Designing an antibody against a charged helical patch

The target is N-(5'-phosphoribosyl)anthranilate isomerase from Rhodobacterales: MTYVPSSSRVPVQSWVDQIFDARAAHIGGVVRRAKRDVDREIGRDRLELECRRRGFHLVTCGAQYVIFCTQDPVEIIC

The starting binder is an antibody Fv: VH: EVQLVQSGAEVKKPGESLKISCKGSGYTFTDGEVAWVRQMPGKGLEWMGMIFLTEGYIRYSPSFQGQVTISADKSITTAYLQWSSLKASDTAMYYCARTTESEPDAFAYWGQGTLVTVSS VL: DIVMTQTPLSSPVTLGQPASISCRSSQSLQLKGGYNVLSWLQQRPGQPPRLLIYKASERFSGVPDRFSGSGAGTDFTLKISRVEAEDVGVYYCMQGYNSPVTFGGGTKVEIK

Computed backbone of the complex, before any changes:
């Protein structure tokens, strides 16, 4: 995808939509996004808010945000 | 100019069905989420649920899960709240409210309300 | 569910004097980056609610500067610096931090 010109840029909502309209999100799966990209494009607080509004779970793992697109509890076994 | 225009007041009997509407204009319909809020006579505000318009995901308050259906028709920029069988306790004012891209955590715009009266 | 507790229930105020409304949440409303997910709404008699303040302290467009919000975490305050006749109504705090969205019980502001 080509970068939007300096007089305009991809809206924050469009970035949010790319995450939560992904096929993995629709089937209650897992979405991964690079921290650097999220932090630059929408910020951590916005991602956290959008996860909380949907009842989803948000964690970090290495250089990634990991989103569990389900309201079911997450249990860390190891 | 952002506007949310709700369908008119309803007088119904217990057991009847009802679908009320909230038509948005003056903005990109998917540029936020639409919530329904109940206000019983003389009482405070209750969030019933919200529809995330792009993905079609719906989140209900546990108090209203299974009691109402929230939906939307993007082609006519309209959100709906629906009962299959009304009860007298459903008598209330019902508001639609929306978030925006820039204020995703706040209800920046509200409809005028739809008064629903359910009596025998 | 996050419980939102408002005080006072009723606030009769002399015209031109300040009013102060408190809202306490049963858990912190602060996101990791410091963002407090707390709004204040005004509902004038016979009207729908109207957004006054979001992010605890940000005034929404068209809201007079006599309205201000403050606080963080679990304790929040809405202040009206000089109450005018048009400020009569019920004020609600609201959290958008977690689903379900919840409101305070409301504070009625009236002129005495």
């Amino acid at each position: 995808m080509t970068y939007v010109p300096s007089s305009s840029r991809v809206p924050v909502q469009s970035w949010v939509d790319q995450i939560f309209d992904a096929r993995a999100a629709h089937i209650g799966g897992v979405v991964r996004r690079a921290k650097r990209d999220v932090d630059r494009e929408i910020g951590r607080d916005r991602l956290e808010l959008e996860c909380r509004r949907r009842g989803f779970h948000l964690v970090t793992c290495g250089a990634q945000y990991v989103i569990f697109c389900t309201q079911d509890p997450v249990e860390i076994i190891c | 100019e952002v506007q949310l225009v709700q369908s008119g007041a309803e007088v119904k009997k217990p057991g009847e069905s009802l679908k009320i509407s909230c038509k948005g204009s003056g903005y990109t319909f998917t540029d936020g989420e639409v919530a329904w809020v109940r206000q019983m006579p003389g009482k405070g505000l209750e969030w019933m649920g919200m529809i995330f318009l792009t993905e079609g995901y719906i989140r209900y308050s546990p108090s209203f899960q299974g009691q109402v259906t929230i939906s939307a028709d993007k082609s006519i920029t309209t959100a709906y709240l629906q009962w299959s069988s009304l009860k007298a306790s459903d008598t209330a004012m019902y508001y639609c409210a929306r978030t925006t891209e820039s204020e995703p955590d706040a209800f920046a715009y509200w409809g005028q309300g739809t008064l629903v009266t359910v009596s025998s | 569910d996050i419980v939102m507790t408002q005080t006072p229930l009723s606030s009769p105020v002399t015209l031109g004097q300040p009013a102060s409304i408190s809202c306490r949440s049963s858990q912190s409303l602060q996101l990791k980056g410091g963002y407090n997910v707390l709004s204040w709404l005004q509902q004038r008699p016979g009207q729908p609610p109207r957004l006054l303040i979001y992010k605890a302290s940000e005034r929404f467009s068209g809201v007079p500067d006599r309205f201000s919000g403050s606080g963080a975490g679990t304790d929040f305050t809405l202040k009206i610096s000089r109450v005018e006749a048009e400020d009569v109504g019920v004020y609600y705090c609201m959290q958008g931090y977690n689903s379900p969205v919840t409101f305070g019980g409301g504070t009625k502001v009236e002129i005495k």

The site is mostly helical. One stretch of the target offers V12, Q13, D17, F20, D21 and H26. Another, from R44 to R54, is crowded with charges around the hydrophobic L49, with loop residues G55, F56 and Q71 completing the surface.

Binder residues are marked heavy or light and numbered sequentially along each chain. Each candidate is compared with the parent sequence, the best design so far. All structures and outcomes reflect a computational prediction of the interface, and none comes from a lab measurement.

1. Light Y97N is predicted to bind more weakly. The tyrosine in CDR-L3 lies against target R52 and hydrogen bonds to it, while the shorter asparagine hardly reaches it. Losing that contact is the likely cost, and the tyrosine stays.

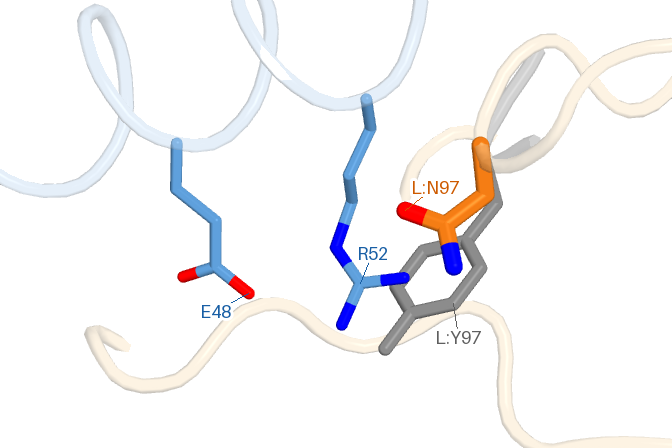
Light Y97N beside target E48 and R52, with the old side chain gray, the new one orange and target residues blue. Dashes in these pictures mark polar contacts in a single prediction; some don't hold up in repeat predictions, and the text doesn't count them.

2. With light V37I + light S99Y, predicted binding is essentially unchanged. Isoleucine rests on target L49 as valine does, and tyrosine turns a glancing contact with target R52 and R53 into packing. Heavy R59 also shifts from target Q71 toward R52, R53 and R54. The extra contact brings no evident benefit, so neither change is kept.

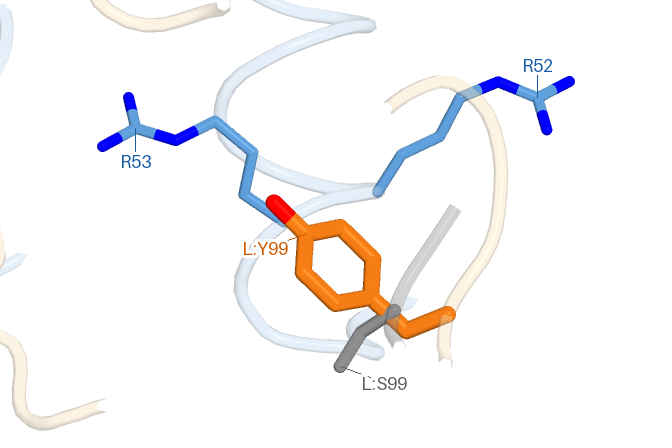
Light S99Y with target R52 and R53.

3. Heavy Y57L is predicted to bind more tightly. The CDR-H2 tyrosine hydrogen bonds to target Q71 and the backbone of target R54. Leucine gives up those bonds but still packs against R54 and adds target F56, suggesting that a compact hydrophobic group suits this edge of the site. This becomes the parent sequence.

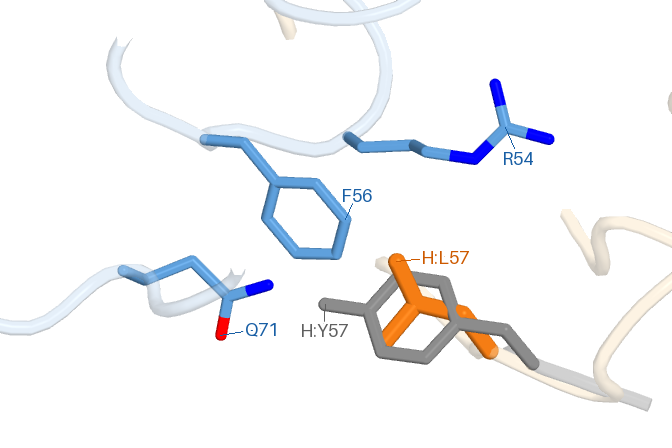
Heavy Y57L among target R54, F56 and Q71.

4. Heavy D31R + light Y97Q is predicted to be harmless, with no gain. Arginine replaces a like-charge encounter with target D17 by a salt bridge, while glutamine keeps the packing on target R52 without the hydrogen bond. The effects may be small or may cancel. The parent sequence stands.

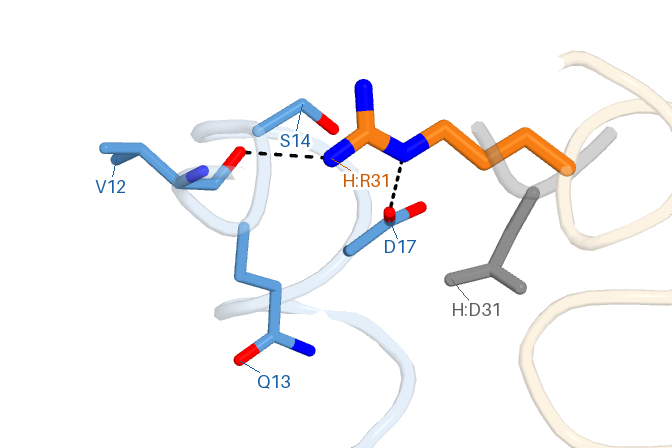
Heavy D31R near target V12, Q13, S14 and D17.

5. Predicted binding is greatly reduced by heavy F52P + light Y97N. The complex cannot be placed reliably, so there are no new contacts to interpret. In the parent sequence, heavy F52 leans on target R53 and R54. Proline removes that aromatic ring and could distort CDR-H2, but its partner change has already fared poorly alone. Both are discarded.

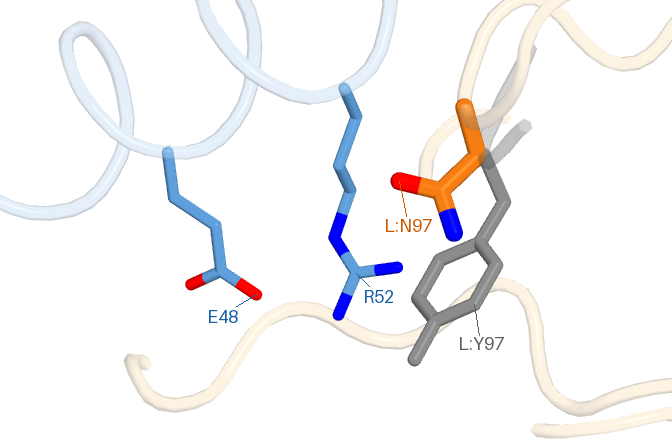
Light Y97N with target E48 and R52.

6. Heavy E55I + heavy E101Q is inferior by the score. Heavy 55 trades a salt bridge to target R54 and packing on F20 for contact with target H26. Heavy 101 loses its salt bridge to target R46, though it bonds there through its backbone and touches target Q13. Removing acids that face arginines plausibly hurts, but either change could be responsible, and neither is kept.

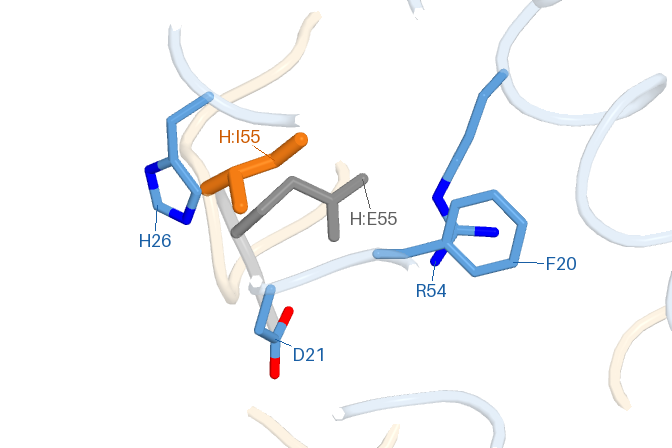
Heavy E55I amid target F20, D21, H26 and R54.

7. Predicted binding is improved by heavy D31S + heavy E101D. Serine removes a negative charge near target D17 and settles against target Q13. In CDR-H3, the shorter aspartate retains the salt bridge to target R46 while adding packing on Q13 and a hydrogen bond to its backbone. Either could help, and both are carried forward.

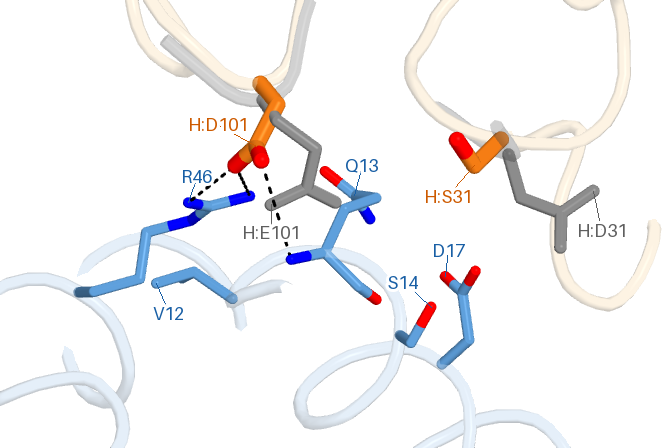
Heavy D31S + heavy E101D near target V12, Q13, S14, D17 and R46.

8. Light K32S + light Y35T is predicted to be helpful. Where lysine lies against target R44, serine hydrogen bonds to target R44 and E48. Threonine preserves the tyrosine's contacts with target D45 and adds a side-chain hydrogen bond. Small hydroxyl groups in CDR-L1 appear to fit this charged helix well, and the pair joins the parent sequence.

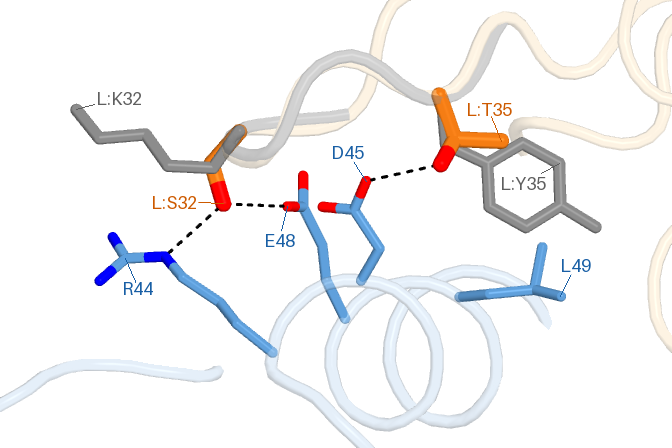
Light K32S + light Y35T facing target R44, D45, E48 and L49.

9. Heavy G32Y is predicted to be harmful. Glycine only grazes target Q13, and tyrosine finds no lasting contact, while neighboring heavy S31 loses its own packing on Q13. The bulky ring may rearrange CDR-H1, so glycine remains.

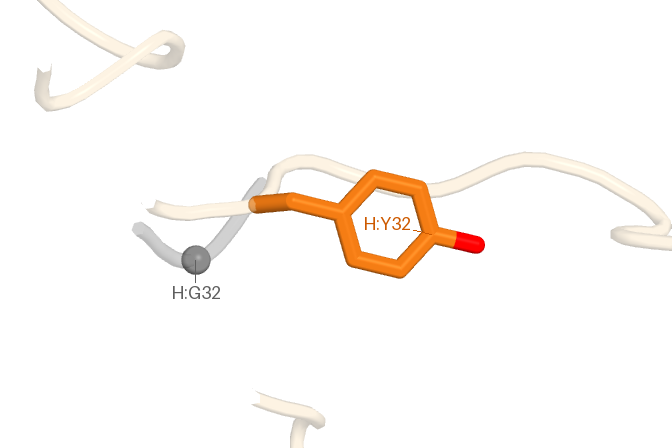
Heavy G32Y, with no target residue near enough to draw.

10. Heavy S31D leaves predicted binding about the same. The restored aspartate still packs on target Q13, although it puts a like charge near target D17 again. This tolerance suggests that heavy E101D supplies most of the gain in candidate 7. Serine stays.

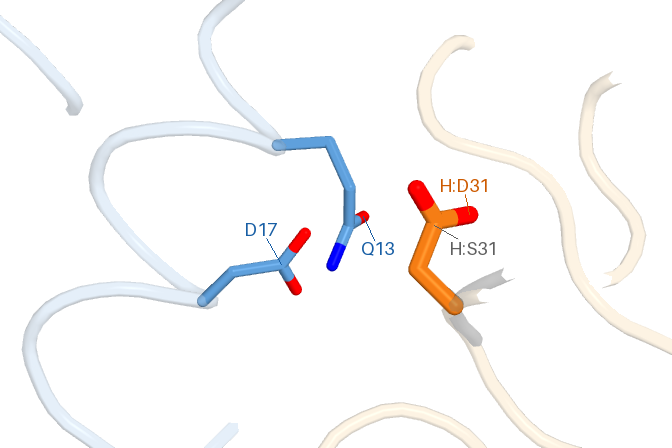
Heavy S31D beside target Q13 and D17.

11. Light V37F reduces predicted binding and is dropped. Both side chains touch target L49, but with phenylalanine, heavy D101 loses its salt bridge to target R46. Since isoleucine is tolerated in candidate 2, the larger ring may be too much for this space and nudge the interface.

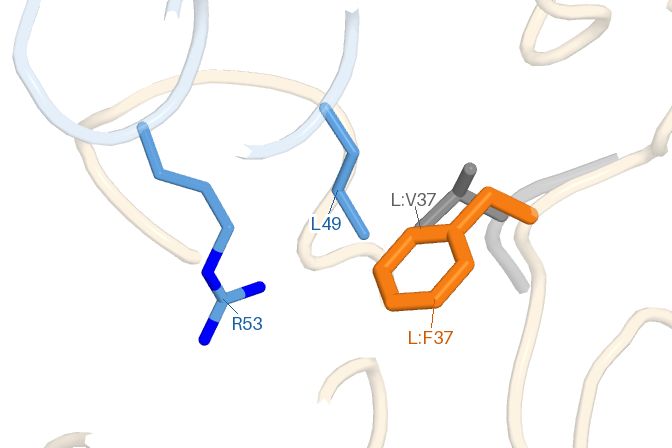
Light V37F next to target L49 and R53.

12. Heavy G32P + light Y97S is predicted to bind more weakly. Proline makes no stable target contact, and serine abandons target R52 for a bond between its backbone and that of target R53. A stiffened CDR-H1 and an uncovered arginine are both plausible causes, which this pair cannot separate. Neither change survives.

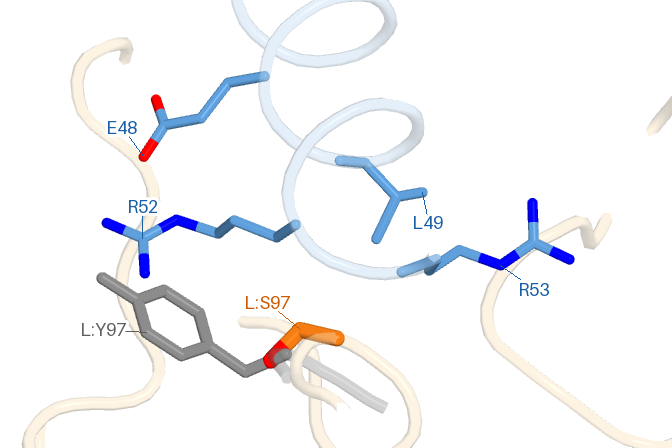
Light Y97S with target E48, L49, R52 and R53.

13. By the score, heavy D101N is about level with the parent sequence. Asparagine swaps the salt bridge to target R46 for hydrogen bonds and lets go of target V12 and Q13. The charge therefore seems dispensable, and the lost bridge alone is unlikely to explain candidate 11. Aspartate is retained.

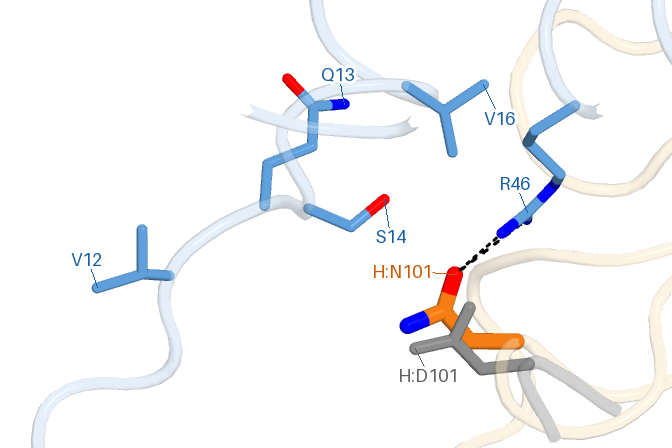
Heavy D101N near target V12, Q13, S14, V16 and R46.

14. Light Y97Q is predicted to be harmless, though it is not adopted. Glutamine loses the hydrogen bond to target R52 but still lies along it. Set beside the asparagine result, this suggests that enough length to pack on the arginine matters more than the bond.

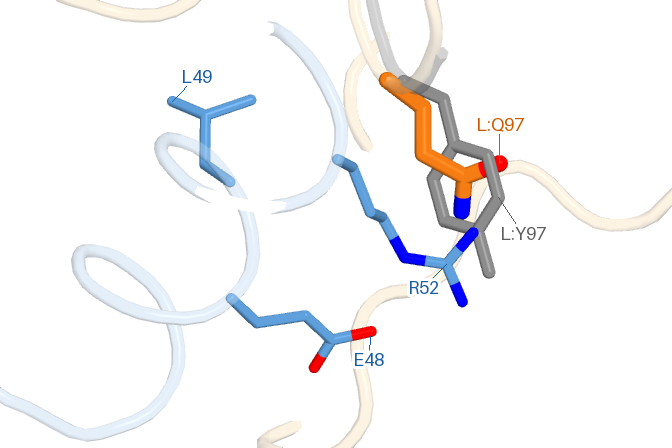
Light Y97Q alongside target E48, L49 and R52.

15. With heavy T54R + light V37F, predicted binding is reduced. Arginine turns threonine's hydrogen bond to target D17 into a salt bridge and reaches target D21, while phenylalanine stays on target L49. Light V37F is unfavorable alone and may account for the loss. The new bridge does not rescue it, and both changes are set aside.

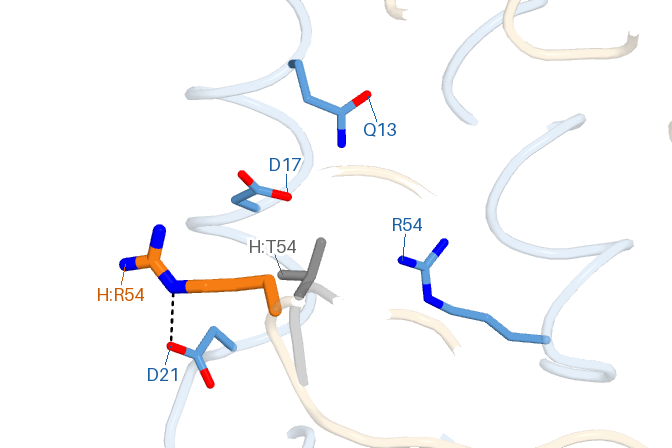
Heavy T54R with target Q13, D17, D21 and R54.

16. Predicted binding is roughly unchanged by heavy F52L + heavy T54L. Leucine at heavy 52 keeps contact with target R54 but not R53. Leucine at heavy 54 gives up the hydrogen bond to target D17 and packs on target D17 and D21. Both positions seem to have some latitude, but the parent sequence holds.

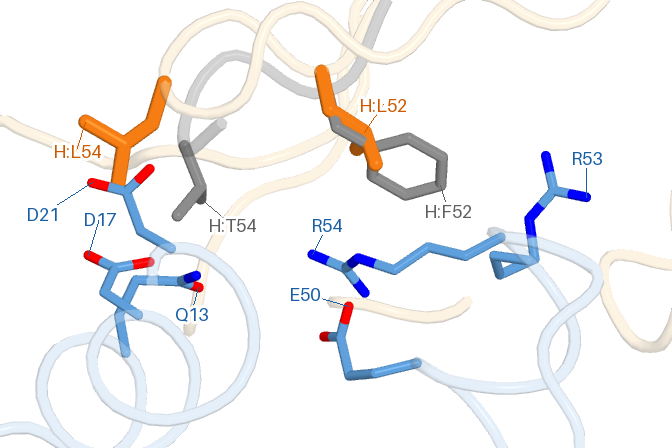
Heavy F52L + heavy T54L among target Q13, D17, D21, E50, R53 and R54.

17. Heavy E33Q + heavy L57A is neither superior nor inferior by the score, and is not kept. Glutamine hydrogen bonds to target R53 in place of a salt bridge, and alanine loses leucine's packing on target R54 and F56. That complicates candidate 3: its gain may owe more to removing tyrosine than to leucine's contacts.

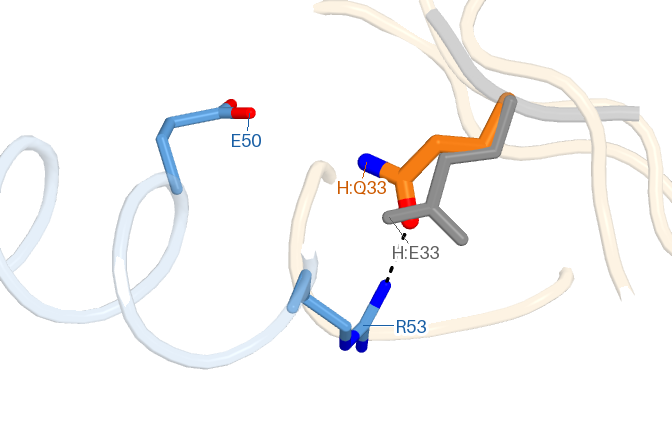
Heavy E33Q beside target E50 and R53.

The best design overall is candidate 8, carrying heavy D31S + heavy Y57L + heavy E101D + light K32S + light Y35T. It is predicted to bind far more tightly than the start, with a confidently modelled interface.

Its sequence is: VH: EVQLVQSGAEVKKPGESLKISCKGSGYTFTSGEVAWVRQMPGKGLEWMGMIFLTEGLIRYSPSFQGQVTISADKSITTAYLQWSSLKASDTAMYYCARTTDSEPDAFAYWGQGTLVTVSS VL: DIVMTQTPLSSPVTLGQPASISCRSSQSLQLSGGTNVLSWLQQRPGQPPRLLIYKASERFSGVPDRFSGSGAGTDFTLKISRVEAEDVGVYYCMQGYNSPVTFGGGTKVEIK

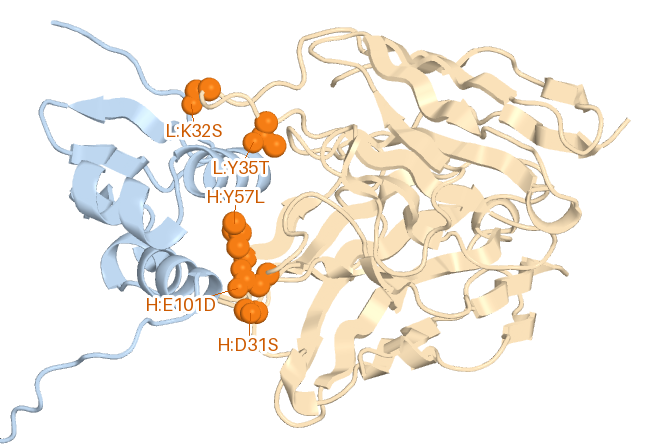
The final complex, with the target pale blue, the binder pale orange and side chains that differ from the start as orange spheres.

The predictions favor a binder that meets this target's charges with short polar groups and covers its exposed side chains. In the light chain, that means small hydroxyl residues at 32 and 35, tested only together, against target R44, D45 and E48. Light 37 suits a modest aliphatic residue over target L49, and light 97 needs the reach of tyrosine or glutamine to lie along target R52.

In the heavy chain, they favor aspartate or asparagine at 101 facing target R46, and leucine over tyrosine at 57. Heavy E33, F52, E55 and R59 hold target R53 and R54, although glutamine at heavy 33 and leucine at heavy 52 are tolerated in paired changes.

The predictions argue against bulk at heavy 32, phenylalanine at light 37 and short side chains at light 97. Prolines at heavy 32 or 52, and removing the acids at heavy 55 and 101 together, are suspect on paired evidence only. An added salt bridge is no guarantee of tighter predicted binding, even on a surface this charged.